Designing a nanobody against a BON domain-containing protein

The surface covered by this nanobody is mainly one helix of a BON domain-containing protein from the Sinorhizobium/Ensifer group. An isoleucine and a valine lead into the helix, which presents valine, methionine, alanines, threonines and finally a tyrosine, making a largely nonpolar ridge.

Target sequence: MFGLTFASHTTSQRYDIVGVMAVTTAIAYCENLTEIDISVTHERGVIYLDGVVPSITAWEEAQKVANEVTGSPIRNRLRVAS

Starting nanobody: QVQLQESGGGTVQPGGSLKLSCSAAPESDLYGLIMGWFRQAPGQEREFVAGITLRKGRTYYADSVKGRFTISRDNAMNAVYLQMNSVKAEDTAVYYCAALFSRNPKSVANFEVYWGQGTQVTVSS

Numbering is sequential along each chain and follows no antibody scheme. All structures here are predictions, and the binding outcomes are computed from them rather than measured.

At the start, the binder's framework residues Phe38, Arg46, Phe48 and Trp115 together cover target Ile17, Val18, Val20 and Met21, while its three CDR loops line the helix as far as target Tyr29. Each variant is made from, and compared with, the parent sequence, meaning the best design so far.

1. With p.Leu100Ile in CDR3, predicted binding is weaker. Both isomers lie against target Met21 and Ala22, but the binder shifts, exchanging the salt bridge from its Arg58 to target Asp37 for one from its Lys56 to target Glu35. Isoleucine branches next to the backbone, which may fit less easily against the helix. Leucine stays.

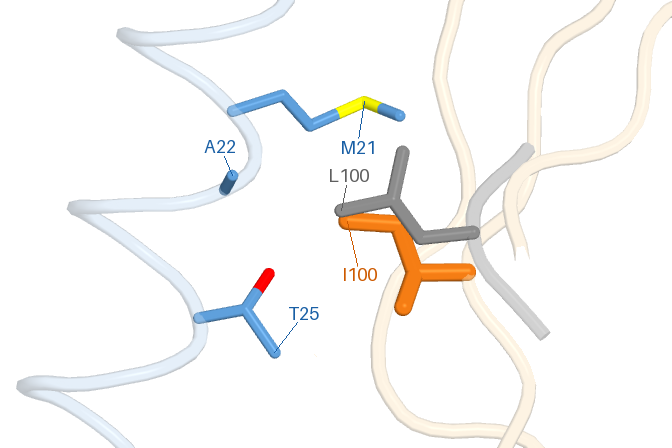
The p.Leu100Ile site, with the old side chain in gray, the new one in orange and target Met21, Ala22 and Thr25 in blue. Throughout, dashed lines are the polar contacts of just the one model drawn; the text counts only contacts that most of the models share.

2. The substitution p.Leu100Met leaves predicted binding about the same. Methionine keeps the contacts with target Met21 and Ala22 and also reaches Thr25. A flexible nonpolar chain seems an adequate stand-in for leucine, but the extra reach brings no clear benefit, and the parent sequence is unchanged.

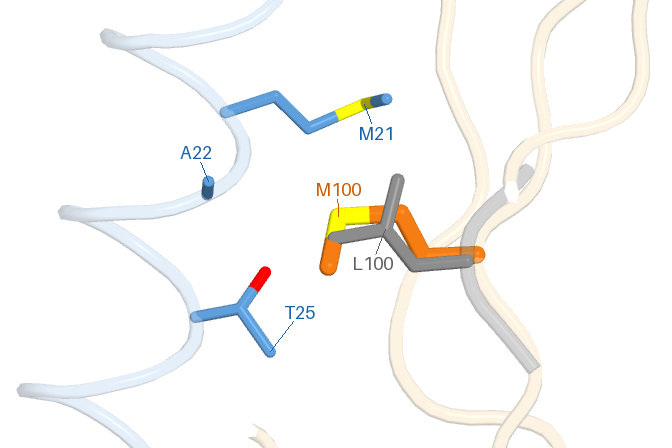
The p.Leu100Met site beside target Met21, Ala22 and Thr25.

3. For p.Phe111Leu, also in CDR3, predicted binding is weaker. Phenylalanine spans target Ala22 and Val69, whereas leucine reaches only Ala22. A new hydrogen bond from binder Arg58 to the backbone of target Thr34 apparently cannot make up for the missing ring. The variant is set aside.

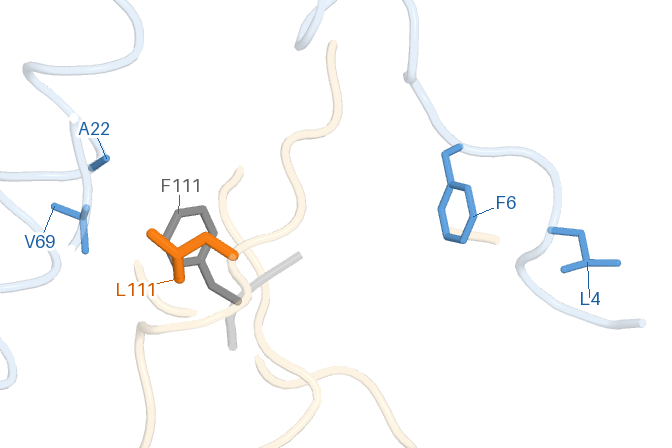
The p.Phe111Leu site with target Leu4, Phe6, Ala22 and Val69.

4. In CDR2, p.Arg55Ile weakens predicted binding. Arginine rests against target Tyr29 and makes a backbone hydrogen bond to it; isoleucine keeps only the packing. The side chain may therefore influence how the loop's backbone meets the end of the helix. Arginine is retained.

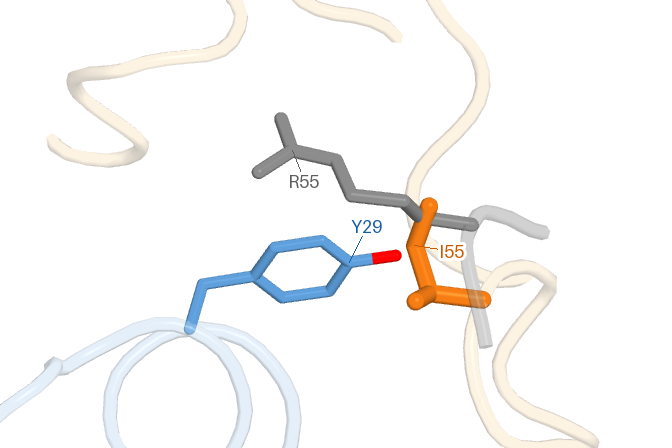
The p.Arg55Ile site next to target Tyr29.

5. After p.Ile34Gly in CDR1, predicted binding is essentially unchanged. Packing against target Met21 and Thr25 nearly vanishes at this position, and binder Leu33 and Leu100 lose target Thr25 and Ala22, respectively. In possible compensation, binder Tyr60 gains target Val20 and Met21, and binder Arg58 hydrogen-bonds to the backbone of target Ile38. The parent sequence keeps isoleucine.

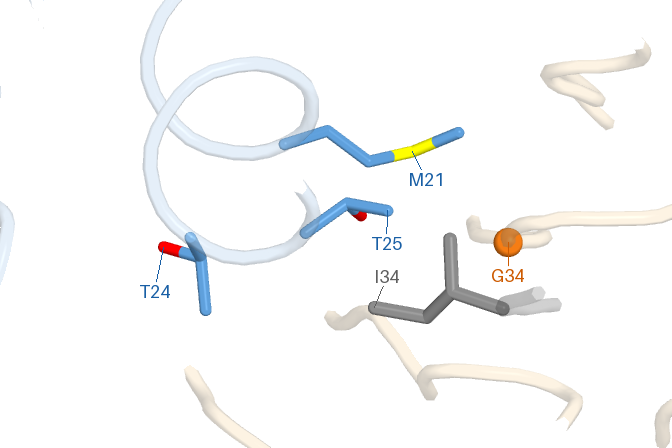
The p.Ile34Gly site with target Met21, Thr24 and Thr25.

6. The CDR1 substitution p.Leu33Ile makes predicted binding much weaker. Leucine lies against target Thr25 and Tyr29, with a backbone hydrogen bond to the latter. The variant cannot be placed reliably on the target and is dropped. Moving the branch toward the backbone may disturb the loop, but there are no dependable contacts to confirm this.

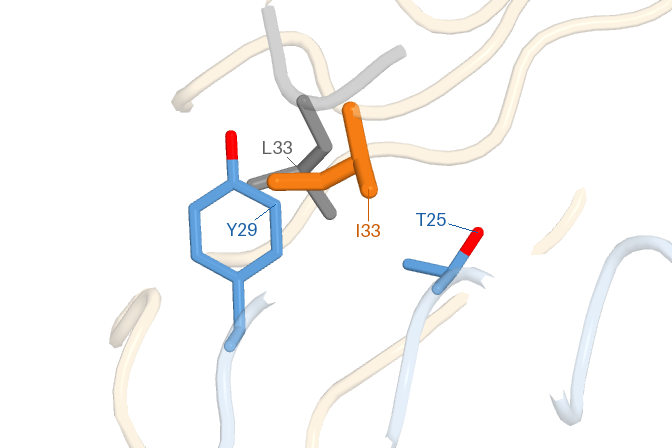
The p.Leu33Ile site beside target Thr25 and Tyr29.

7. With p.Arg55Trp, predicted binding is weaker. Tryptophan still meets target Tyr29, but the backbone hydrogen bond disappears and the binder moves. Two differently shaped hydrophobic replacements have now lost that bond, suggesting that packing alone does not replace what arginine provides. The parent sequence stands.

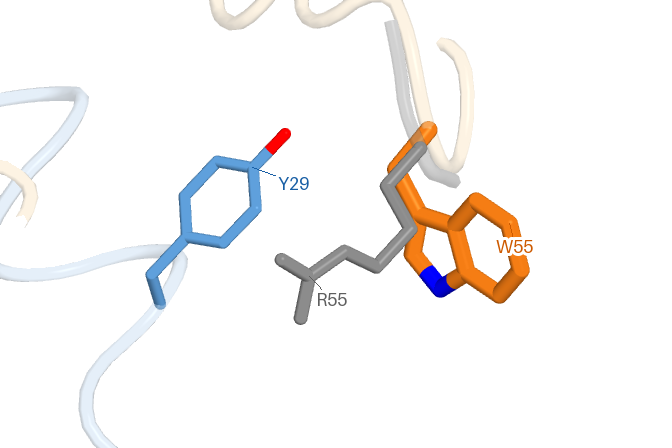
The p.Arg55Trp site next to target Tyr29.

8. In CDR3, p.Val108Asp gives much weaker predicted binding. Valine sits against target Ala26 and Tyr29, while the aspartate variant has no trustworthy bound arrangement. A likely reason is the cost of stripping water from a charge to set it against a methyl group and an aromatic ring. Valine stays.

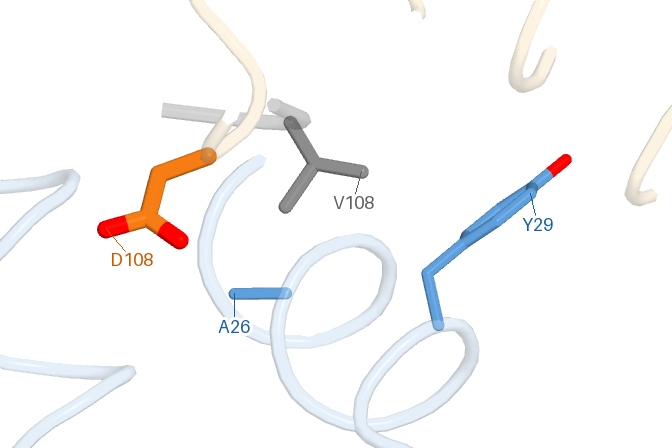
The p.Val108Asp variant laid onto the parent's pose, with target Ala26 and Tyr29.

9. The pair p.Tyr60Gln/p.Asn110Leu, in CDR2 and CDR3, makes predicted binding stronger. Tyrosine contacts target Thr24; glutamine keeps that contact, adds Ser39 and Val40, and hydrogen-bonds to the target backbone at Ile38 and Val40. Its amide can both donate and accept hydrogen bonds, which suits a strand edge. Binder Ile34, Lys56 and Arg58 gain target Thr24, Tyr29 and Ala28, respectively, although the salt bridge to target Asp37 and binder Phe111's contact with target Val69 are lost. Binder position 110 has no consistent contact before or after, so glutamine offers the more visible explanation, but neither substitution is tested alone. Both enter the parent sequence.

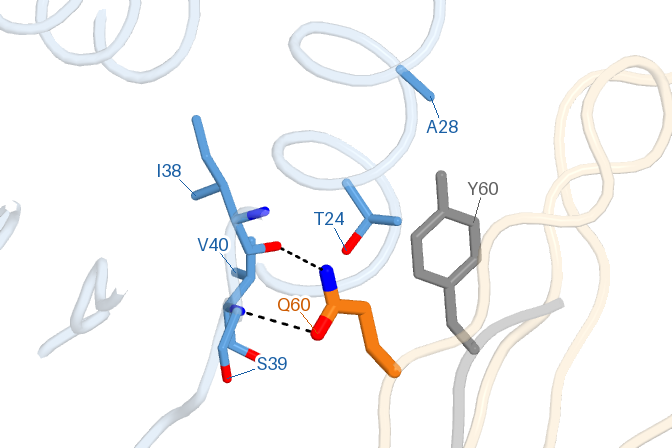
The p.Tyr60Gln site with target Thr24, Ala28, Ile38, Ser39 and Val40.

10. For p.Phe111Pro, predicted binding is far weaker. Phenylalanine in this parent rests on target Ala22, and with proline no reliable complex emerges. Proline removes the aromatic ring and constrains the backbone, either of which could unsettle CDR3. It is not adopted.

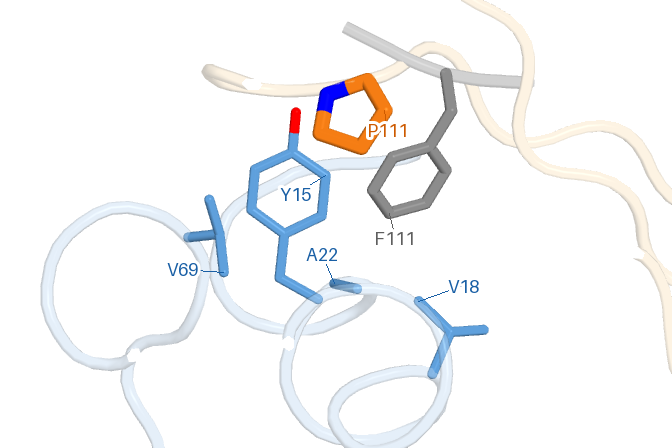
The p.Phe111Pro site with target Tyr15, Val18, Ala22 and Val69.

11. The CDR2 pair p.Thr53Gly/p.Leu54Val greatly weakens predicted binding. In the parent, the threonine contacts target Thr24 and Tyr29, while the leucine only grazes Tyr29. The variant's position on the target is uncertain. Lost packing or an altered loop shape could be responsible, and the two effects cannot be separated. Neither substitution is kept.

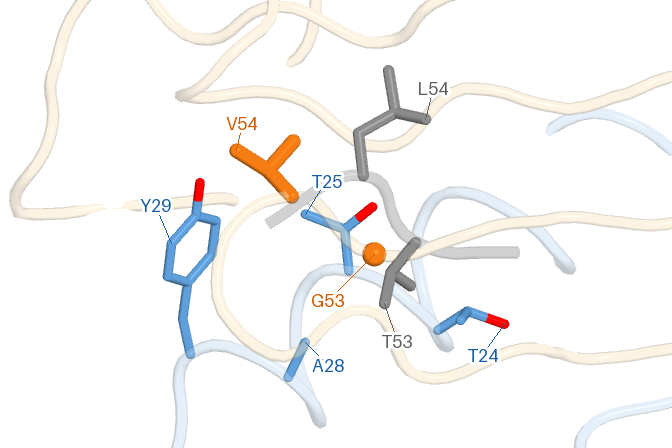
The p.Thr53Gly/p.Leu54Val sites with target Thr24, Thr25, Ala28 and Tyr29.

12. Repeated in the current parent sequence, p.Leu100Ile again gives weaker predicted binding. Contacts with target Met21 and Ala22 persist. Elsewhere, binder Lys56 gains a salt bridge to target Glu35 and binder Phe111 gains target Thr25 and Ala26, but CDR2 loses packing against target Ala28 and Tyr29. The same result in two backgrounds suggests that isoleucine's shape alters how the wider interface settles. Leucine remains.

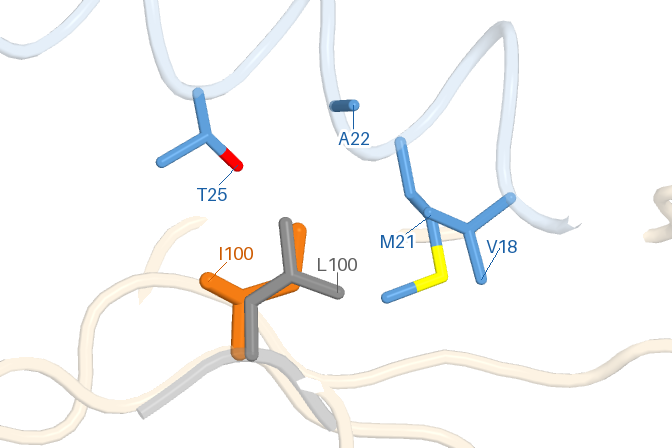
The p.Leu100Ile site with target Val18, Met21, Ala22 and Thr25.

13. With p.Gln60Asn/p.Ala99Tyr, in CDR2 and CDR3, predicted binding is weaker. The shorter amide keeps the bond to the backbone of target Val40 and forms one to Thr24, but loses the Ile38 bond and the Ser39 packing. The alanine only brushes target Met21, and the tyrosine finds no lasting partner. Binder Lys66 and Phe111 gain contacts with target Ser39 and Val18, respectively. Either reduced reach or added bulk might explain the outcome, and both substitutions are discarded.

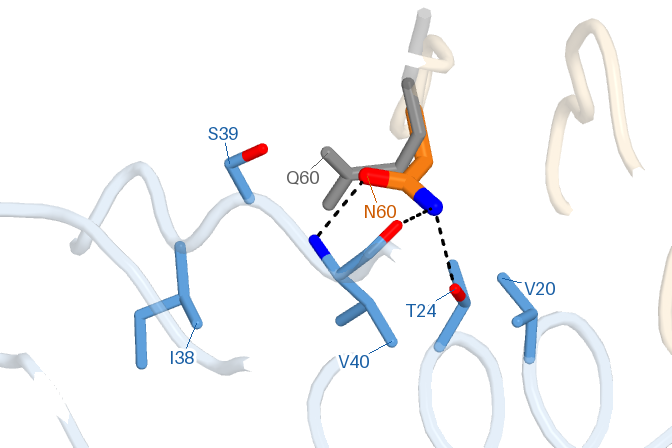
The p.Gln60Asn site with target Val20, Thr24, Ile38, Ser39 and Val40.

14. The substitution p.Phe111Tyr strengthens predicted binding. The ring stays against target Ala22 and now also meets His9 and Val18, and the residue hydrogen-bonds to the backbone of target Val69. Tyrosine differs only by a hydroxyl, so it probably adds a polar anchor while preserving aromatic packing. This variant becomes the parent sequence.

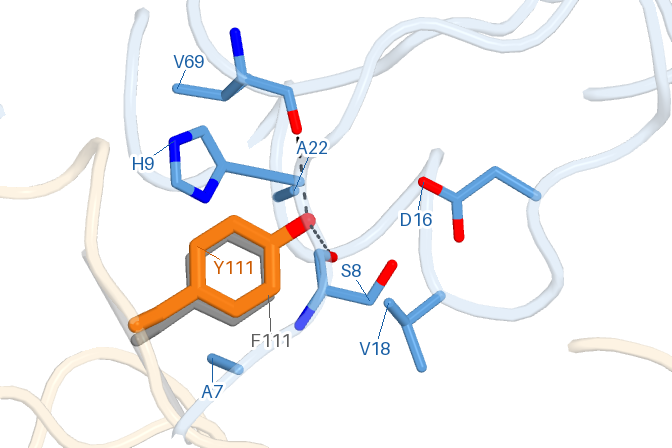
The p.Phe111Tyr site with target residues including His9, Val18, Ala22 and Val69.

15. After p.Thr53Val in CDR2, predicted binding is stronger. Threonine in this parent touches target Ala28 and Tyr29, and valine adds Thr24. Exchanging a hydroxyl for a methyl preserves shape and plausibly suits this nonpolar patch. Binder Lys56 and Arg58 gain target Ala28 and Ile27, respectively, and binder Lys66 hydrogen-bonds to target Ser39, while binder Leu33 lets go of target Thr25 and Tyr29. Valine is carried forward.

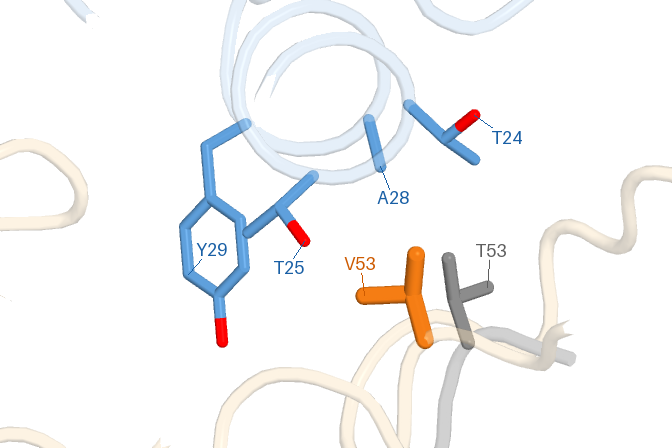
The p.Thr53Val site with target Thr24, Thr25, Ala28 and Tyr29.

16. The pair p.Gly36Asn/p.Val113Gly, in CDR1 and CDR3, leaves predicted binding much weaker. The parent's glycine has only marginal contact with target Met21, and its valine covers target Val18. No dependable placement is found for the variant. Crowding by asparagine and loss of valine's nonpolar surface are both possible causes. Neither substitution is retained.

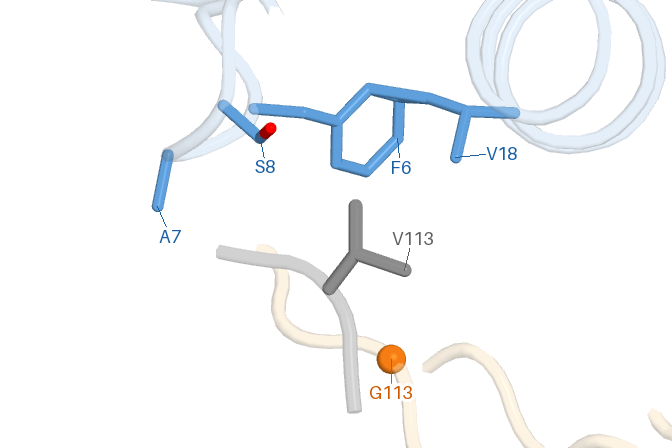
The p.Val113Gly site with target Phe6, Ala7, Ser8 and Val18.

17. In CDR2, p.Arg58Lys yields weaker predicted binding. Arginine now lies along target Thr24, Ile27 and Ala28 and hydrogen-bonds to the target backbone at Leu33, Thr34 and Ile36. Lysine trades all this for a salt bridge with target Asp37. Binder Tyr111 gains packing against target Val69, but binder Lys66 loses its bond to target Ser39. Since the charge is conserved, arginine's broad array of hydrogen-bond donors is probably what matters. Arginine stays.

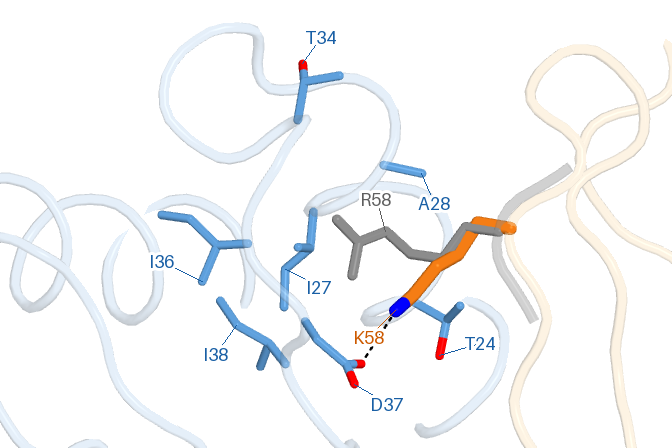
The p.Arg58Lys site with target Thr24, Ile27, Ala28, Thr34, Ile36, Asp37 and Ile38.

The best design overall is variant 15, carrying p.Thr53Val/p.Tyr60Gln/p.Asn110Leu/p.Phe111Tyr. Its predicted binding is much stronger than that of the starting nanobody, and its interface is modelled with confidence.

Final sequence: QVQLQESGGGTVQPGGSLKLSCSAAPESDLYGLIMGWFRQAPGQEREFVAGIVLRKGRTQYADSVKGRFTISRDNAMNAVYLQMNSVKAEDTAVYYCAALFSRNPKSVALYEVYWGQGTQVTVSS

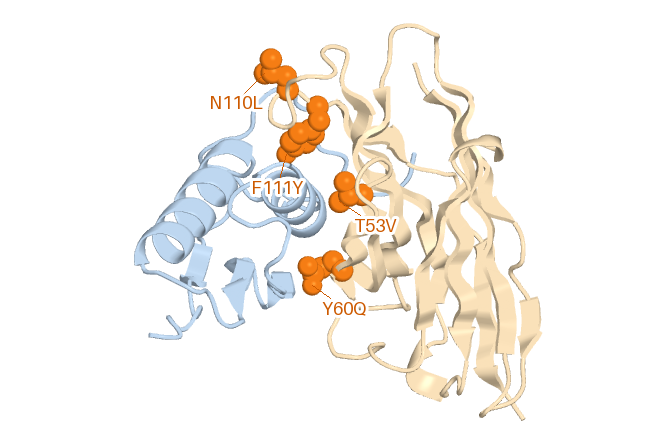
The whole final complex, with the target in pale blue, the binder in pale orange and side chains that differ from the start as orange spheres.

Against this target, the predictions favor nonpolar cover along the helix, flanked by hydrogen bonds to the target's backbone. Binder Phe38, Phe48, Leu100, Val113 and Trp115 cover the stretch from target Ile17 to Ala22, with methionine about as good as leucine at binder position 100. Toward target Tyr29, small hydrophobic side chains suit, as in binder Val53 and Val108. On the flanks, the favored design uses its Arg58 for the target loop from Leu33 to Ile36, its Gln60 (introduced together with Leu110) for target Ile38 and Val40, and its Tyr111 for target Val69.

The predictions disfavor aspartate at binder position 108, leucine or proline at 111, and the paired substitutions that put glycine at 53 or 113. They also favor keeping binder Leu33 and Arg55, although both are tested only in the starting background and neither is a main contact in the final complex. Even conservative exchanges need care, since isoleucine at binder position 33 or 100 and lysine at 58 all weaken predicted binding.